# Antibody Fv changes against an NlpC/P60 domain-containing protein

Target, an NlpC/P60 domain-containing protein from Gemmatimonadota: MWGGTQDNGFDCSGLIQYAYGQHGIRLPRMSRDQAHAGAEVTPVADALRPGDILLFSARPGAGVTHVGLYVGELKFIHSSNRGVKLSRLDPADPEGAYWLDRWVGARRVIP

Starting antibody Fv: VH: EVQLQQSGAELVKPGASVKLSCTASGFTITEYFIHWVKQRPEQGLEWIGRIDPEDGDTKYDPKFQGKATITADTSSNTAYLQLSSLTSEDTAVYYCARGRTLSYWGQGTTLTVSS VL: DIVLTQSQKFMSTSVGDRVSVTCKASQNSILFLAWYQQKPGQSPKALIYSYSRRISGVPDRFTGSGSGTDFTLTISNVQSEDLAEYFCQQANSESLTFGGGTKLEIK

Numbering is sequential along each chain. The site includes three stretches of the target: P43–D46, the R59–P60 loop, and a partly helical segment from L89 to V104. Target W2 also meets the antibody. All structures and binding effects here are computed predictions, not experimental results.

## The heavy loops and target P94–W103

Round 1 combines heavy D57L and R100S with light F32L and S56G, for a large predicted loss. Originally, heavy D57 pairs with target R59, heavy R100 hydrogen-bonds to the backbone of target L100 and W103, and light F32 rests on that tryptophan. Removing these side chains plausibly costs several anchors, but the variant cannot be placed reliably.

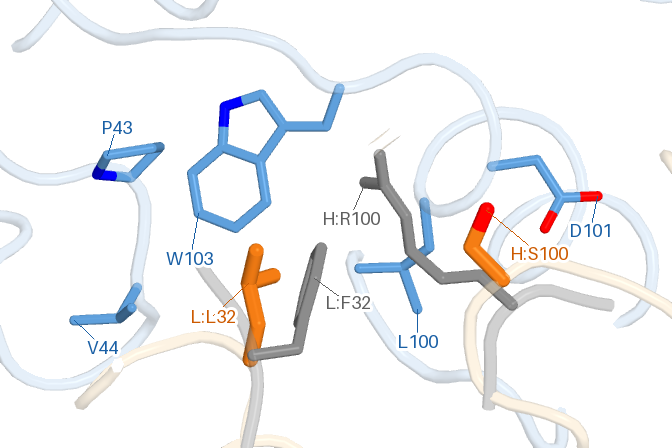
Heavy R100S and light F32L are overlaid on the earlier pose near target L100 and W103, with old side chains gray, new ones orange and target residues blue. In every panel, a dashed line is a polar contact in that particular model; the text follows the consensus of the predictions, so the two can differ.

In round 2, heavy Y32R and E54Y with light F32Y and S93M also give a large predicted loss. The changes remove a ring lying against target P94 and A97 and an acid paired with target R102. No dependable pose shows which matters more.

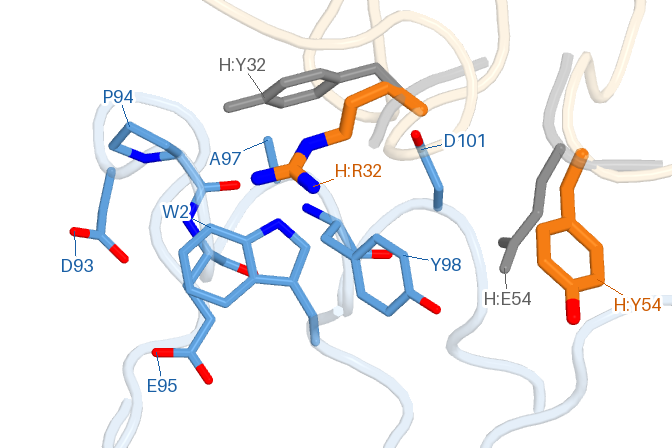
Heavy Y32R and E54Y are overlaid on the earlier pose near target P94, A97 and Y98.

Round 3 makes heavy Y32F and light L31Q, Y51I and R53S, and a predicted gain makes this the running best. Lacking the hydroxyl, heavy F32 meets target A97 and Y98, which may suit a less polar ring. Light Q31 and I51 keep the contacts with target P43 and V44, while light S53 only grazes target A45. Heavy D52 switches its salt bridge from target R102 to R59. No single change can take the credit.

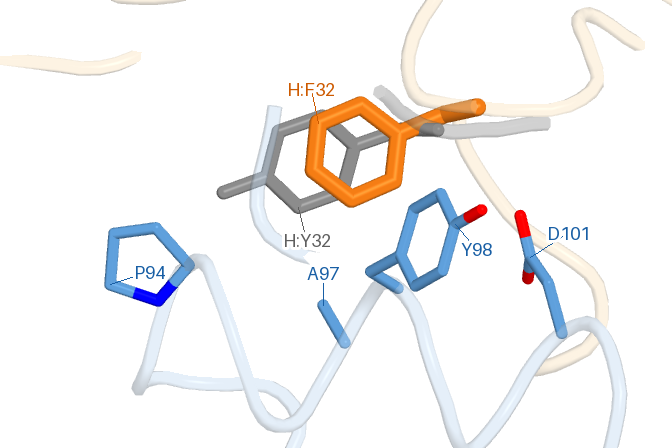
Heavy Y32F is shown with target P94, A97 and Y98.

## Around target R59 and R102

Heavy E54L, D57N and R100Y with light I51S produce a large predicted loss in round 4. Two acids paired with target R102 and R59 disappear, as does the arginine that bonds to the backbone of target W103. Lost polar pairing is a plausible cause, though the new pose is uncertain.

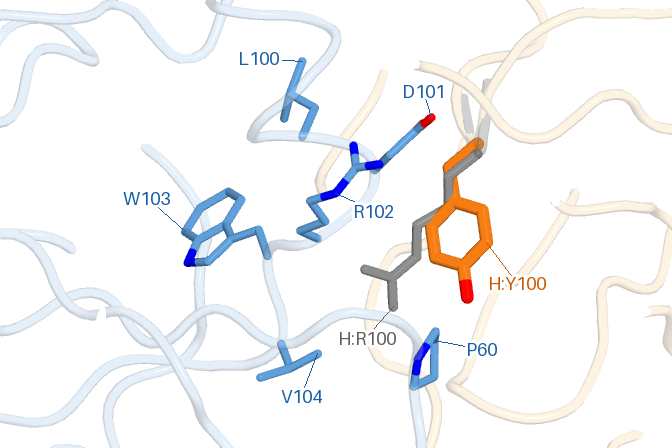
Heavy R100Y is overlaid on the earlier pose near target D101 and W103.

Round 5 tries heavy E54T with light I55L and E94R, and the predicted loss is large. Light E94 lies against target R59 and P60, so an arginine there may be repelled. Threonine also cannot replace the salt bridge from heavy E54 to target R102. The variant's own contacts are unresolved.

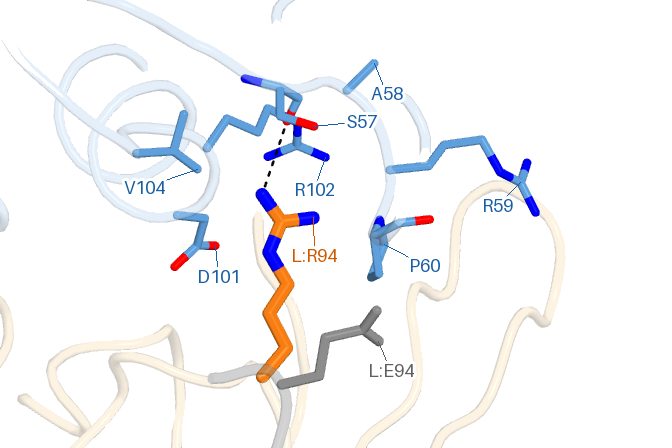
Light E94R is shown with target R59 and P60.

In round 6, heavy F32L and D57T with light Q31V leave predicted binding essentially unchanged and are not kept. Heavy L32 still covers target A97 and Y98. Heavy T57 gives up the salt bridge to target R59, while light V31 adds contact with target T42, so opposing effects may cancel.

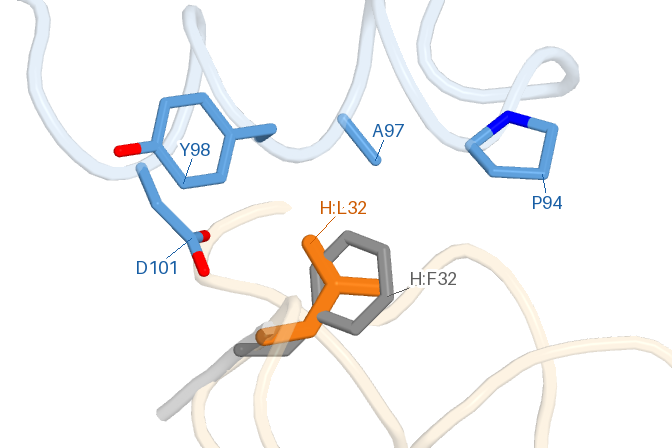
Heavy F32L is shown with target A97 and Y98.

## Heavy CDR3 and the neighboring light chain

Round 7 changes only heavy L102T, a predicted gain that is carried forward. The leucine has no stable target contact, whereas the smaller threonine sits against target P91. Heavy R100 gains contact with target P60 and a hydrogen bond to the backbone of target D101, suggesting that the loop settles better. Meanwhile, heavy D52 and D55 lose their salt bridges to target R59.

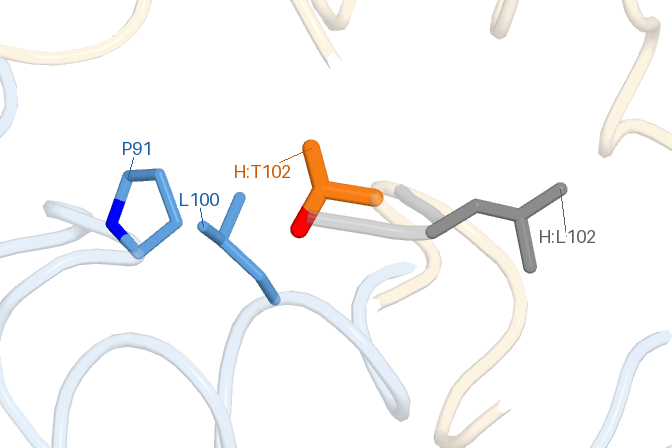
Heavy L102T is shown with target P91 and L100.

Heavy R98K with light F32R and E94D brings a predicted loss in round 8. Light F32 nestles against target P43, W103 and V104, while its replacement hydrogen-bonds to the target backbone in a shifted pose. Those bonds may not repay the lost aromatic packing, although the other changes also shed light contacts.

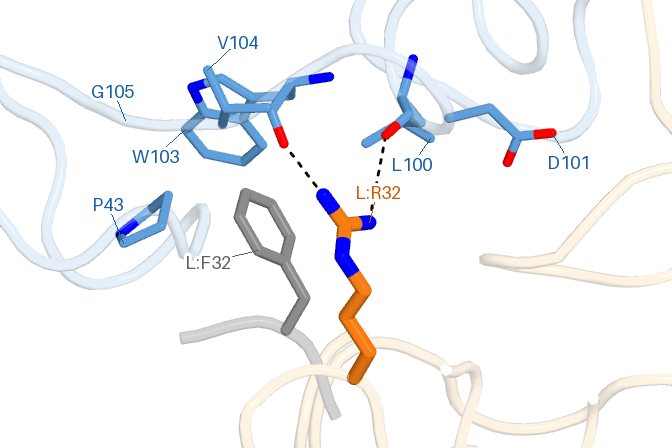
Light F32R is shown with target P43, L100, W103 and V104.

Round 9 pairs heavy F33L and G99I with light Q31S and Y49L, and the prediction stays about level, leaving the running best in place. Light L49 loses the tyrosine's contacts with target L74, L89, P91 and L100, and light S31 lacks the hydrogen bond to target E40. Restored salt bridges from heavy D52 and D55 to target R59 may compensate.

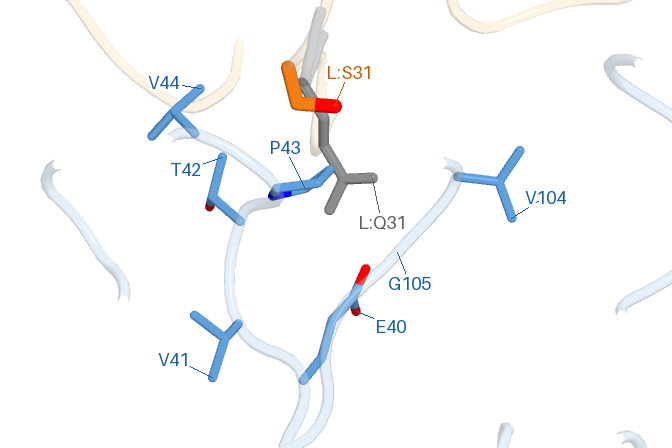
Light Q31S is shown with target E40 and P43.

## Heavy CDR1 and CDR2

Round 10 introduces heavy E31D with light S29V and I55M, yielding a predicted gain and a new running best. The pose shifts, and the shorter heavy D31 trades a backbone hydrogen bond to target R102 for packing against target W2 and Y98. Heavy F32 now reaches target W2 and, along with heavy F27, target P94. Light M55 retains contact with target P91, and light V29 makes no lasting contact. Broader heavy CDR1 packing may explain the combined result.

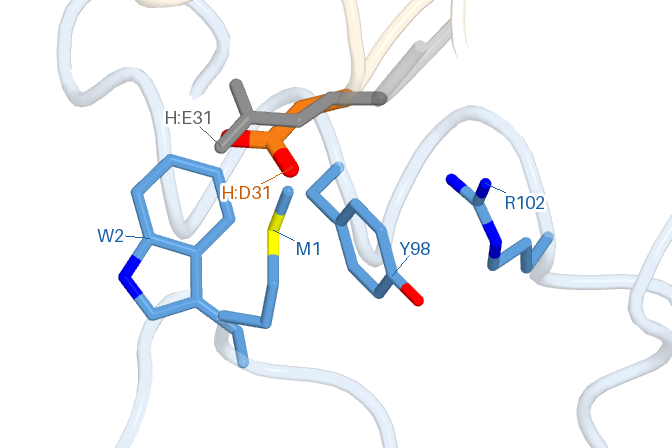
Heavy E31D is shown with target W2, Y98 and R102.

Heavy D57N alone, in round 11, gives a predicted loss. The similarly sized but neutral amide loses the salt bridge to target R59, and the bridge from heavy D55 goes too. Charge therefore appears useful in this pose, although round 6 tolerates threonine in an earlier design alongside other changes.

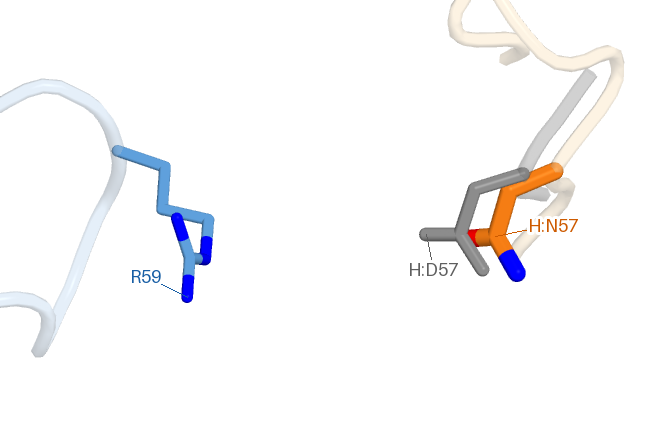
Heavy D57N is shown with target R59.

For round 12, heavy D31R and F32L join light S93R and E94K, with a large predicted loss. Both heavy positions lose target W2, heavy L32 also misses target P94, and light K94 leaves target P60. Leucine, tolerated in round 6, may be too small for the wider patch now covered. The added positive charge may also suit this arginine-bearing site poorly.

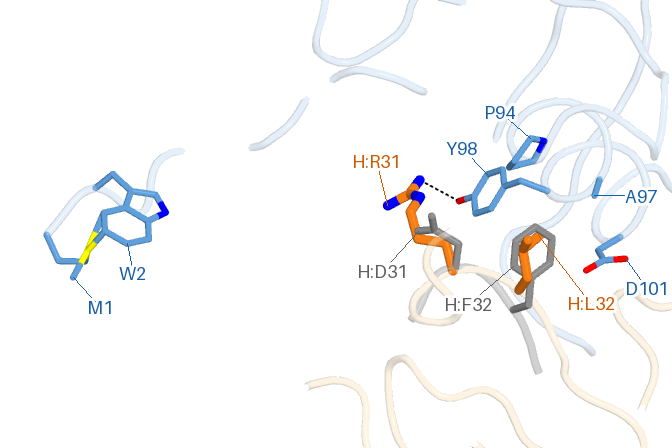
Heavy F32L and D31R are shown with target W2, P94 and Y98.

## The light-chain face and target P91–Y98

Round 13 combines heavy T101Y with light F32W, S53I and M55L, and a large predicted loss follows. Heavy Y101 lacks the threonine's backbone hydrogen bond to target D101, and light L55 loses contact with target P91. Both new rings lie against target L100, and their bulk may drive the accompanying shift in pose.

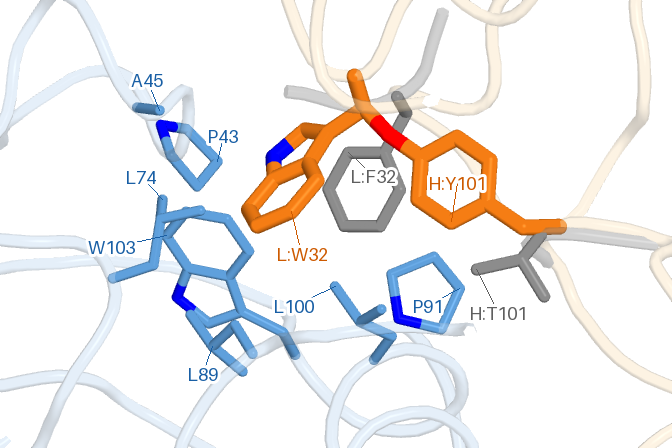
Light F32W and heavy T101Y are shown near target L100 and W103, with the old binder overlaid on the new pose.

In round 14, heavy T30E with light Y49R, S52H and S53V leads to a predicted loss. Light R49 keeps target P91 but not L100, while light H52 leans on target V44. Heavy F27 and F32 both lose target P94. Since round 9 tolerates removal of light Y49, the cause may extend beyond that ring.

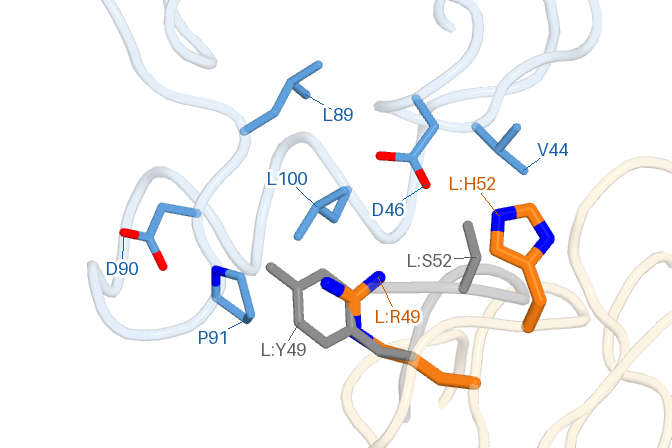
Light Y49R and S52H are shown with target V44, P91 and L100.

Round 15 restores starting residues through heavy D31E and F32Y and light Q31L and I51Y, at a large predicted loss. In the running best, light Q31 hydrogen-bonds to the backbone of target L100 and W103, which a leucine side chain cannot do. The heavy changes may also disturb packing around target W2 and Y98, but no reliable pose confirms this.

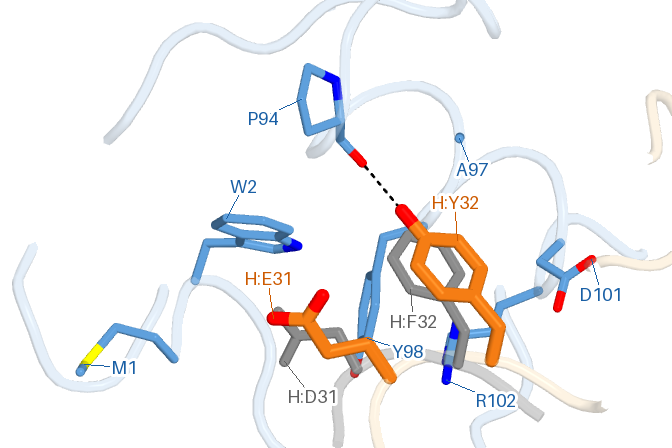
Heavy F32Y and D31E are shown with target W2, P94 and Y98.

## The resulting interface

The overall best is the round 10 design, carrying heavy E31D, Y32F and L102T and light S29V, L31Q, Y51I, R53S and I55M. It shows a large predicted gain over the start, with moderate confidence in the modelled interface.

Final Fv: VH: EVQLQQSGAELVKPGASVKLSCTASGFTITDFFIHWVKQRPEQGLEWIGRIDPEDGDTKYDPKFQGKATITADTSSNTAYLQLSSLTSEDTAVYYCARGRTTSYWGQGTTLTVSS VL: DIVLTQSQKFMSTSVGDRVSVTCKASQNVIQFLAWYQQKPGQSPKALIYSISSRMSGVPDRFTGSGSGTDFTLTISNVQSEDLAEYFCQQANSESLTFGGGTKLEIK

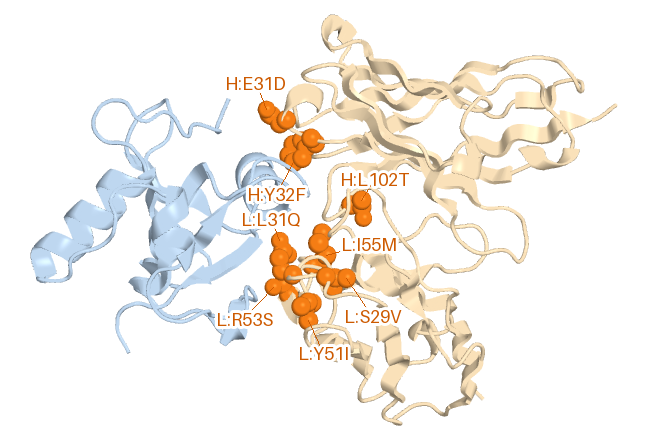
The final complex shows the target in pale blue and the binder in pale orange, with side chains that differ from the start as orange spheres.

The predictions favor acids at heavy 52, 55 and 57 around target R59, and aspartate at heavy 31 with phenylalanine at heavy 32 against target W2 and Y98. Heavy R100 and light Q31 supply hydrogen bonds to the target backbone between L100 and W103, supported by compact threonines at heavy 101 and 102. Light F32, Y49, I51 and M55 provide aromatic or nonpolar cover for target V104, L100, V44 and P91, respectively.

Only heavy T102 and D57 are supported by isolated changes. The combined changes argue, less directly, against replacing heavy R100, putting positive charge at light 94, or enlarging heavy 101 and light 32 together.